The target was a profilin from a Dothideomycetes fungus, a member of a family of small actin-binding proteins. The site was the surface formed by its N-terminal and C-terminal helices and the ends of the chain beside them.

Target sequence: MSWQAYVDQSLVGTGNIDKALICDVNGQTTWASSPDFSLTAAEMSAIAASFNDKSETKAVIANGVKVNGDKYMTIESTDDSLKAKKGKEGIVAYKTTQALLIAHHPDSIQTPNAFNSVVELGEYLKKVGY

Starting design, an 83-residue helical minibinder: QSFEEWMLGLFALIFAVAFQYARQKGLSPKQRNELMEGLHAKAEKNAKTPEGRRRFLEELEKKFGNVSPELRAQFEELKKEAN

Predicted structure:
């Protein structure tokens, strides 16, 4: 019962996310993921690096992000979050103290709703030391 | 290590219980968070010993074990690991 329960129950189980992944905060090692939702270390670390990117135009804004082999256009990037779109589908990411949460939402779900679900878990993880 | 892993699983269970139960019962976010805080407080008080862990999980399962099949499976797994 470890990180897989968070992915399956606390992210996908919300109904706002169809696939999700939790990795370390630097994007190096996947702790748990949904079936058919597999990011490379390069994909995860590009998202992790975006949180510390101080350049005038962040790399993820300029180039988008690659997630599970697909390219998404970044629409928002902050010190602890990222939102990216491919048509009506989207990717939302949120960093905590030790973890990086990455989730996909289908075209039937609005990006803010998926993001809120990720933030709810992310804030909980921060509270319990992750 | 196994205690830390058990606590991580317990925290996952508490989160899942609070959110799924609140969705089923139509609780507000404030009510859900109060439920979650209460469960954490009970866990802190009771989870220090193997007997406390088992008793706490049994009480939770009695109230929340039928919210979903996935939650029931989480309860069973954590009970096996409580020792």

The site combined the target's aromatic W3, Y6, Y124 and Y130 with its aliphatic M1, L121 and V128 and its polar Q9, S10 and E120. Binder helix 1 lay across this surface, flanked by helices 2 and 4. Each mutant was compared with the working design, meaning the best so far, and every swap refers to a binder residue. Structures and outcomes alike were computed, and no affinity was measured.

## Mutant 1: F11N/E77K

F11, in binder helix 1, packed against target Y124 and V128 and made a backbone hydrogen bond to Y124. E77, in helix 4, rested on target M1 and hydrogen-bonded to its backbone. With these swaps, predicted affinity fell sharply relative to the working design. The binder could no longer be placed reliably on the target. Losing a ring and reversing a charge were both plausible causes, and this mutant could not separate them.

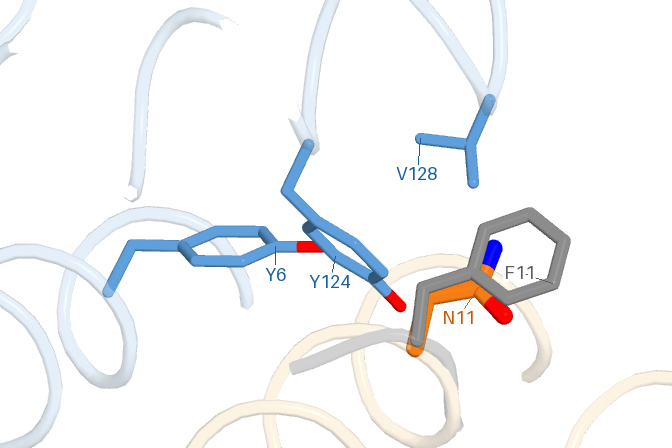
F11N near target Y6, Y124 and V128, with the old side chain in gray, the new one in orange and the target's residues in blue. These views use one predicted model apiece and draw its polar contacts as dashes; only those that persist from model to model count as bonds in the text.

## Mutant 2: F15M

F15, in the middle of helix 1, packed against target S10, E120, L121 and Y124. Set against the working design, F15M came out far worse in the prediction. No dependable binding pose emerged. Methionine is also hydrophobic, so the spot probably needed the broad, rigid shape of a ring as well as a nonpolar surface.

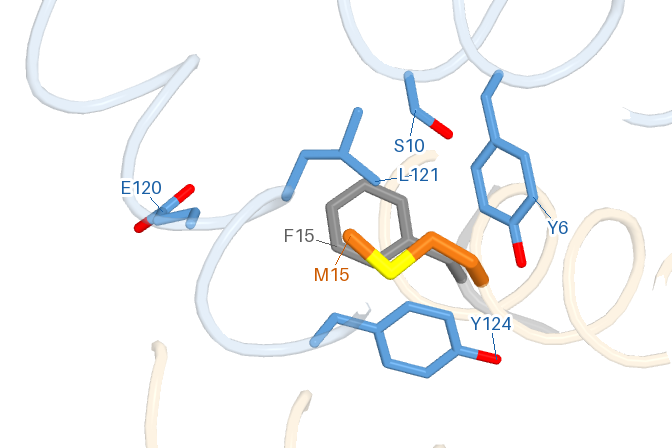
F15M with target Y6, S10, E120, L121 and Y124.

## Mutant 3: F15Y/Q74N

Here a swap at F15, which bridged the target's terminal helices, came with one at Q74 in helix 4, which only grazed target A5 and Q9. Computationally, the mutant bound less well than the working design. Y15 kept S10, L121 and Y124 and hydrogen-bonded to the L121 backbone, but lost the packing on E120. N74 remained marginal. Burying a hydroxyl may have cost more than its bond repaid, though the shorter side chain at 74 could also have been responsible.

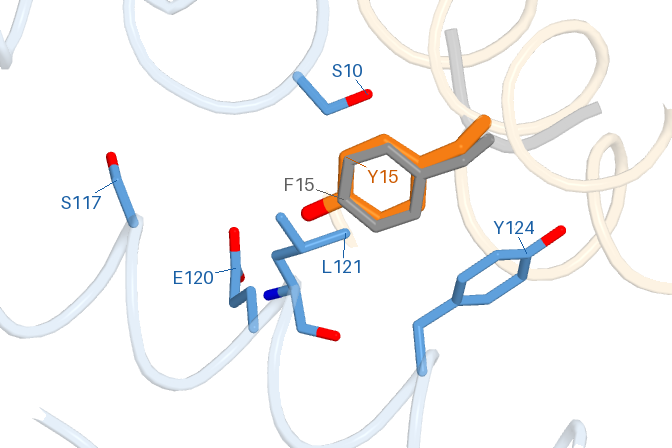
F15Y with target S10, S117, E120, L121 and Y124.

## Mutant 4: E77P

This swap replaced the glutamate that packed on target M1 and bonded to its backbone. Predicted binding was on par with the working design, which was retained. P77 made no lasting contact, and binder E70 lost its packing on target Q9. Since even a helix-disrupting proline was tolerated, these peripheral contacts apparently contributed little at this stage.

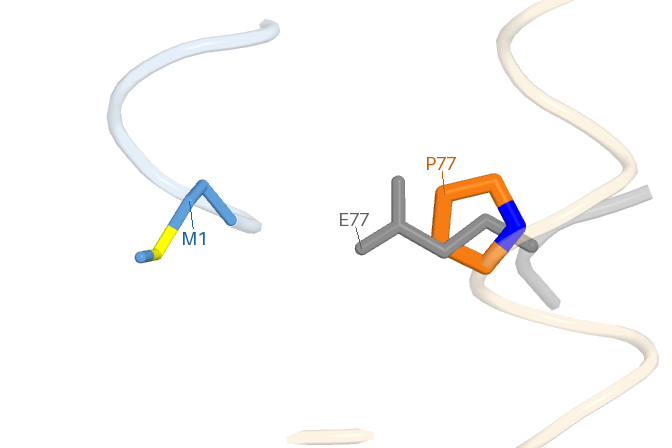
E77P beside target M1.

## Mutant 5: Q20L

Q20, farther along helix 1, hydrogen-bonded to target Q9. The swap hurt predicted binding. L20 found no steady partner on the target. Leucine cannot hydrogen-bond through its side chain, so a useful polar contact was probably given up with no packing in return.

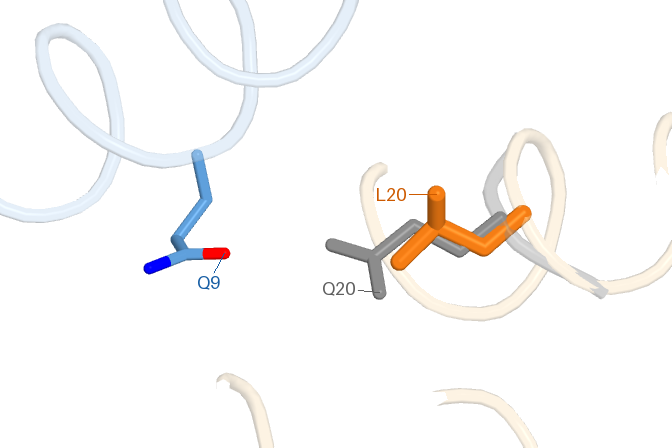
Q20L beside target Q9.

## Mutant 6: Q74S

Q74, with its light brush against target A5 and Q9, was now changed alone. Predicted affinity dropped below that of the working design. The modelled pose also became uncertain. Serine may have been too short to reach the target, but such faint original contacts did not really explain the loss.

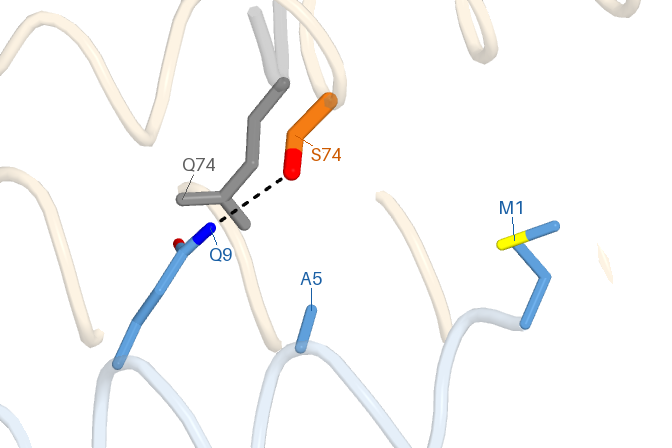
Q74S with target M1, A5 and Q9.

## Mutant 7: Q74F

The same glutamine, at the fringe of target A5 and Q9, became an aromatic residue. The prediction put Q74F behind the working design. F74 did pack on A5 and Q9, but binder E70 lost its contact with Q9. A rigid ring may have filled the gap at the expense of how the rest of helix 4 sat.

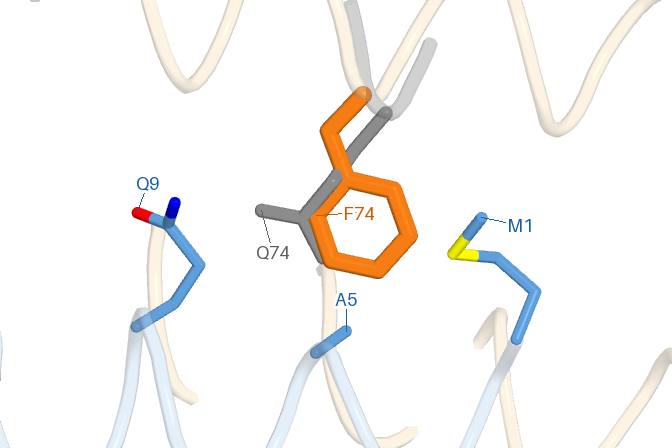
Q74F with target M1, A5 and Q9.

## Mutant 8: G9P

Binder G9, in helix 1, lay just within reach of target M1. In the calculation, the G9P binder compared very poorly with the working design. It had no reliable pose. Proline lacks the amide hydrogen a helix needs and adds bulk, so it probably distorted the main binding helix or crowded the target's N-terminus.

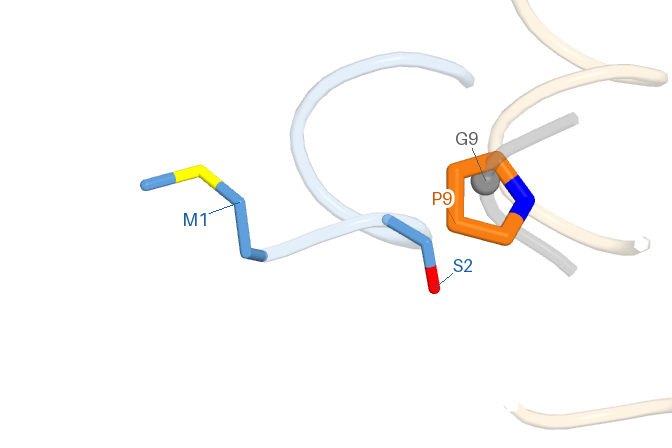
G9P with target M1 and S2.

## Mutant 9: F11H

This swap returned to F11, which lay on target Y124 and V128 and bonded to Y124 through its backbone. Predicted binding was much stronger, and F11H became the working design. H11 kept the same contacts, while binder L8 lost its packing and backbone hydrogen bond with target Y6. The contacts did not explain the gain. One possibility was that a smaller, more polar ring suited this edge of the hydrophobic patch while preserving flat packing.

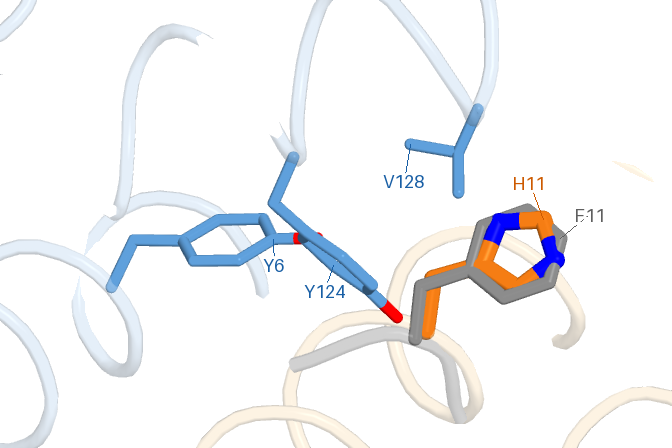
F11H with target Y6, Y124 and V128.

## Mutant 10: Q74M

In the F11H design, Q74 packed on target A5. The swap helped predicted binding, so the working design became F11H/Q74M. M74 packed on target M1 and Q9. Binder L78 also came onto M1, and E77 and E81 hydrogen-bonded to the M1 backbone, although binder G9 lost a backbone bond to target S2. A long, flexible, nonpolar chain probably helped settle the target's N-terminus against helix 4 in a way that short serine and rigid phenylalanine had not, though those were tried before F11H.

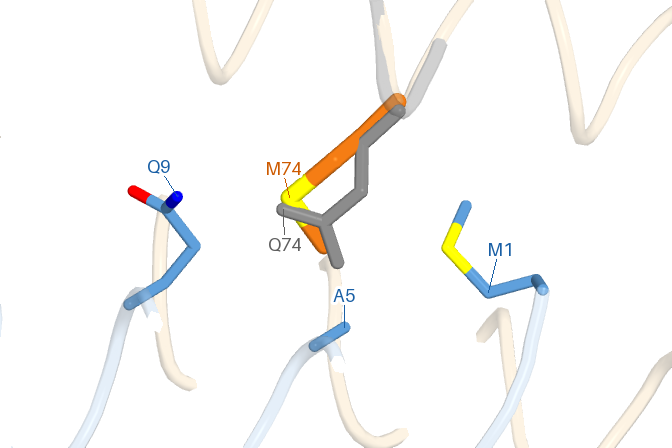
Q74M with target M1, A5 and Q9.

## Mutant 11: L8F

L8, early in helix 1, packed on target W3 and Y130. For L8F, predicted affinity fell steeply from that of the working design. Yet F8 kept those partners and also reached target S2 and Y6. The contacts alone did not account for the loss. Perhaps the larger ring shifted helix 1 into a position that suited its other side chains poorly.

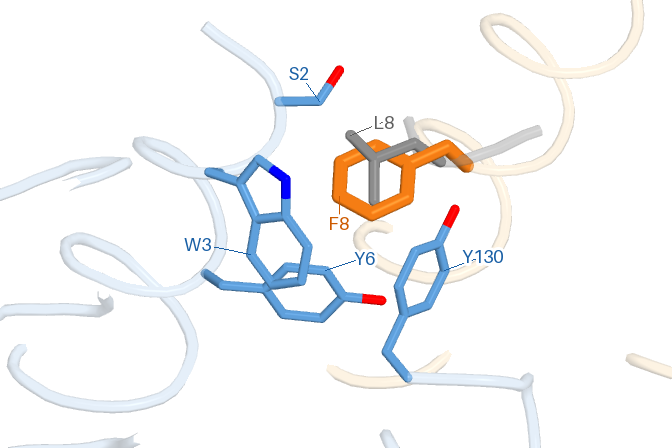
L8F with target S2, W3, Y6 and Y130.

## Mutant 12: H11F/R23K

H11 sat on target Y124 and V128, while R23, late in helix 1, skimmed target G13 and T14. The computed comparison went against this mutant. F11 made the same contacts as histidine, binder L8 regained its packing and backbone bond with target Y6, and K23 had no steady contact. The result agreed with the earlier preference for histidine at 11, but R23K may have contributed.

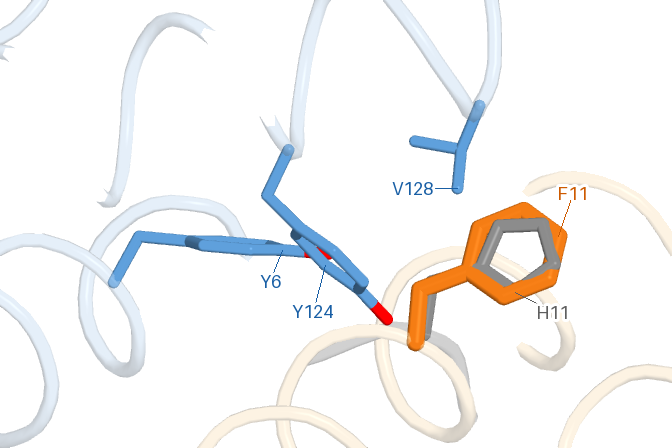
H11F with target Y6, Y124 and V128.

## Mutant 13: A12I

A12, in helix 1, packed on target Y6 and made a backbone hydrogen bond to it. Computationally, A12I bound far less well than the working design. I12 retained those interactions and added packing on target M1 and A5, so no lost contact explained the drop. With its neighbours unchanged, the branched side chain may have wedged the helix out of its preferred position.

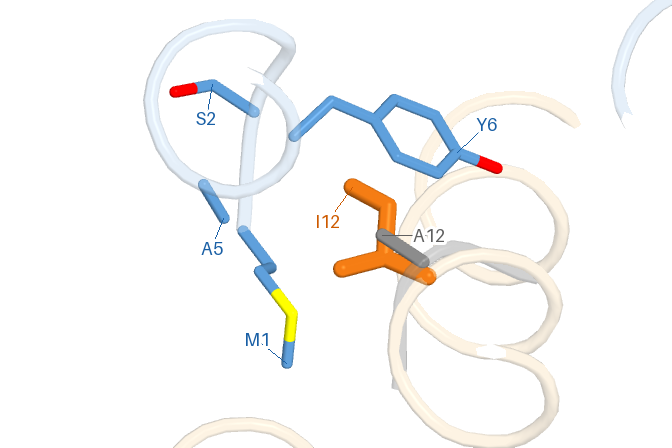
A12I with target M1, S2, A5 and Y6.

## Mutant 14: G9A

Binder G9 still made only glancing contact with target M1. With a methyl group added, predicted binding was much weaker than that of the working design. Binder A9 grazed target M1 and S2, while M74 lost its packing on M1 and E77 and E81 lost their bonds to its backbone. Alanine normally favors helices, so this result and G9P together suggested that glycine left room for the target's N-terminus.

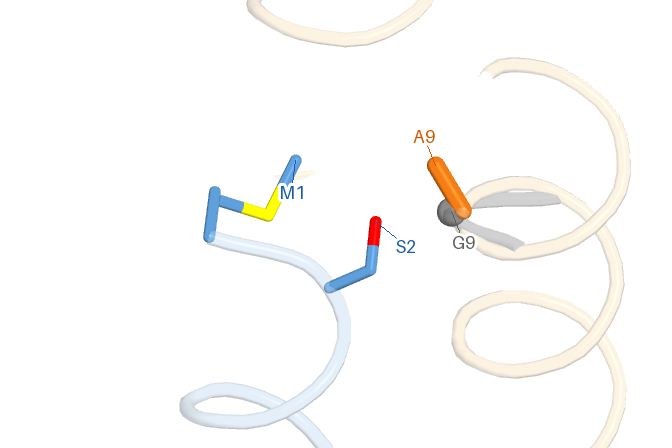
G9A with target M1 and S2.

## Mutant 15: A12S

This swap added a hydroxyl to the alanine resting on target Y6. It neither helped nor hurt predicted binding, and the working design kept A12. S12 preserved the packing and the backbone bond to Y6. Serine is close to alanine in size, which suggested that bulk mattered more than polarity in this setting.

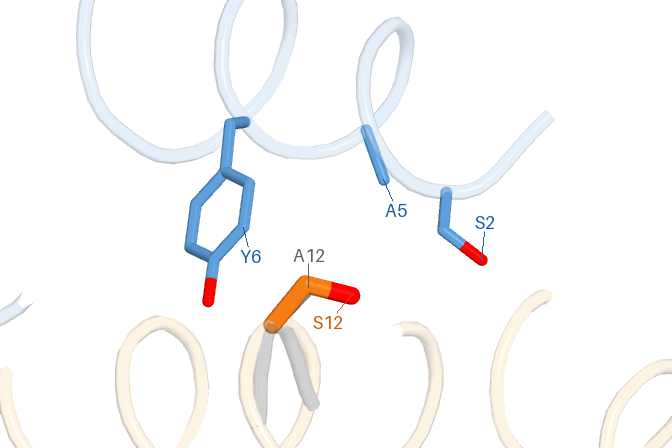
A12S with target S2, A5 and Y6.

## Mutant 16: M36L

M36, in helix 2, packed on target Y124. Relative to the working design, predicted affinity declined sharply. L36 still touched Y124, but binder H11 now bonded to that tyrosine through its side chain instead of its backbone, and L8 regained its packing and backbone bond with target Y6. Branched leucine probably could not follow the ring as methionine did, disturbing the arrangement around it.

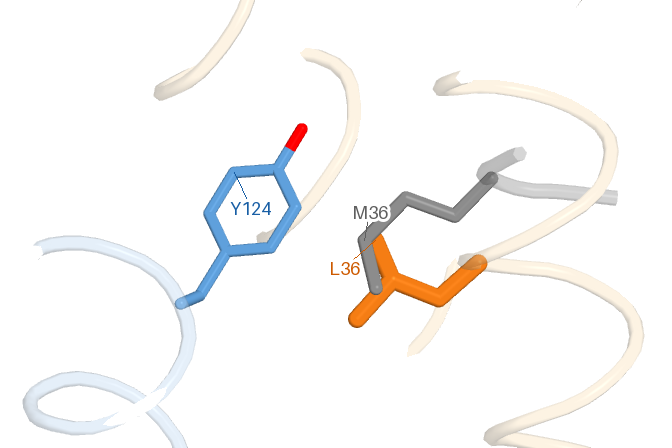
M36L beside target Y124.

## Mutant 17: L8F/A12I

These swaps lay one turn apart on helix 1, where L8 touched target W3 and Y130 and A12 touched Y6. The prediction put the pair ahead, and both joined the working design. F8 packed on target S2, W3, Y6 and Y130. I12 packed on M1, A5 and Y6, but the backbone bond from position 12 to Y6 was gone.

Each swap alone had been strongly unfavorable in the same background, so the gain belonged to the combination. Enlarging both residues may have let the helix settle into a slightly different position that neither could support alone.

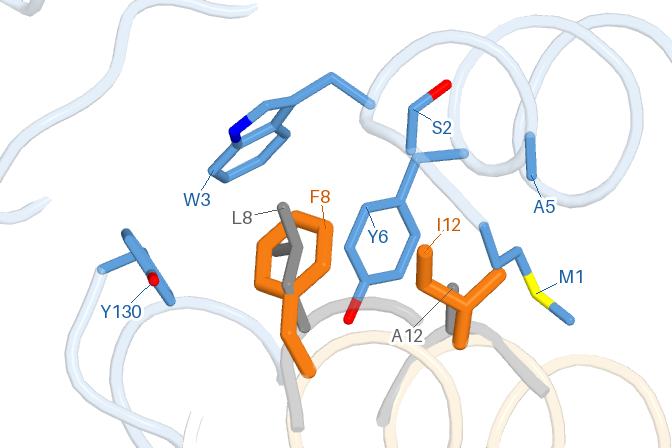
L8F/A12I with target M1, S2, W3, A5, Y6 and Y130.

## Mutant 18: F19M/R32H

F19 in helix 1 packed on target E120, and R32 in helix 2 formed a salt bridge with it. Computationally, this mutant bound far more weakly than the working design. M19 still packed on E120, but H32 made no steady contact. Histidine is shorter than arginine and mostly uncharged, making the lost salt bridge a likely cause, although removing the ring at 19 could have mattered too.

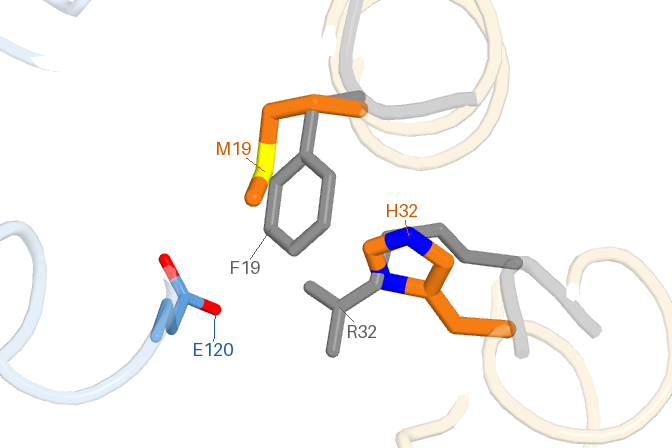
F19M/R32H with target E120.

## The final design

The best design overall was mutant 17, carrying L8F/F11H/A12I/Q74M. Its interface was modelled with confidence, and its predicted binding was far better than that of the start.

Final sequence: QSFEEWMFGLHILIFAVAFQYARQKGLSPKQRNELMEGLHAKAEKNAKTPEGRRRFLEELEKKFGNVSPELRAMFEELKKEAN

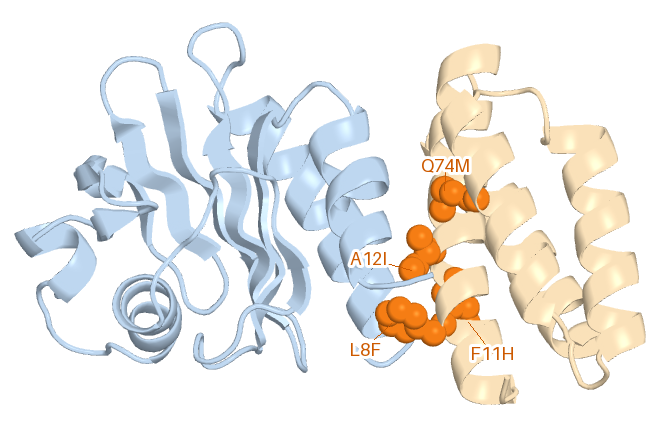
The whole final complex, with the target in pale blue, the binder in pale orange and the side chains that differ from the start as orange spheres.

## What this target wanted

Along the target's C-terminal helix, the predictions favored flat rings from binder helix 1: phenylalanine at 15 against L121 and Y124, and histidine at 11 against Y124 and V128. From helix 2, they favored methionine over leucine at 36, which packed on Y124 alongside binder H40. Target E120 was best served by keeping the binder's F19 and the positively charged R32, though these were only changed together.

At the target's N-terminal end, the predictions favored binder F8 and I12 as a pair, covering W3, Y6 and their neighbours, with glycine at 9 leaving space. Flexible methionine at 74 suited target M1 and Q9, supported by binder E77, L78 and E81. Glutamine at 20 was preferred to leucine in the starting design, although it was not among the final design's steady contacts.

The changes to avoid, by these predictions, were removing the ring at 15, adding a side chain at 9, branching at 36, placing serine or phenylalanine at 74, and introducing F8 or I12 without the other. Extra contacts were a poor guide on their own, and the predictions appeared to favor side chains that fitted together with their neighbours.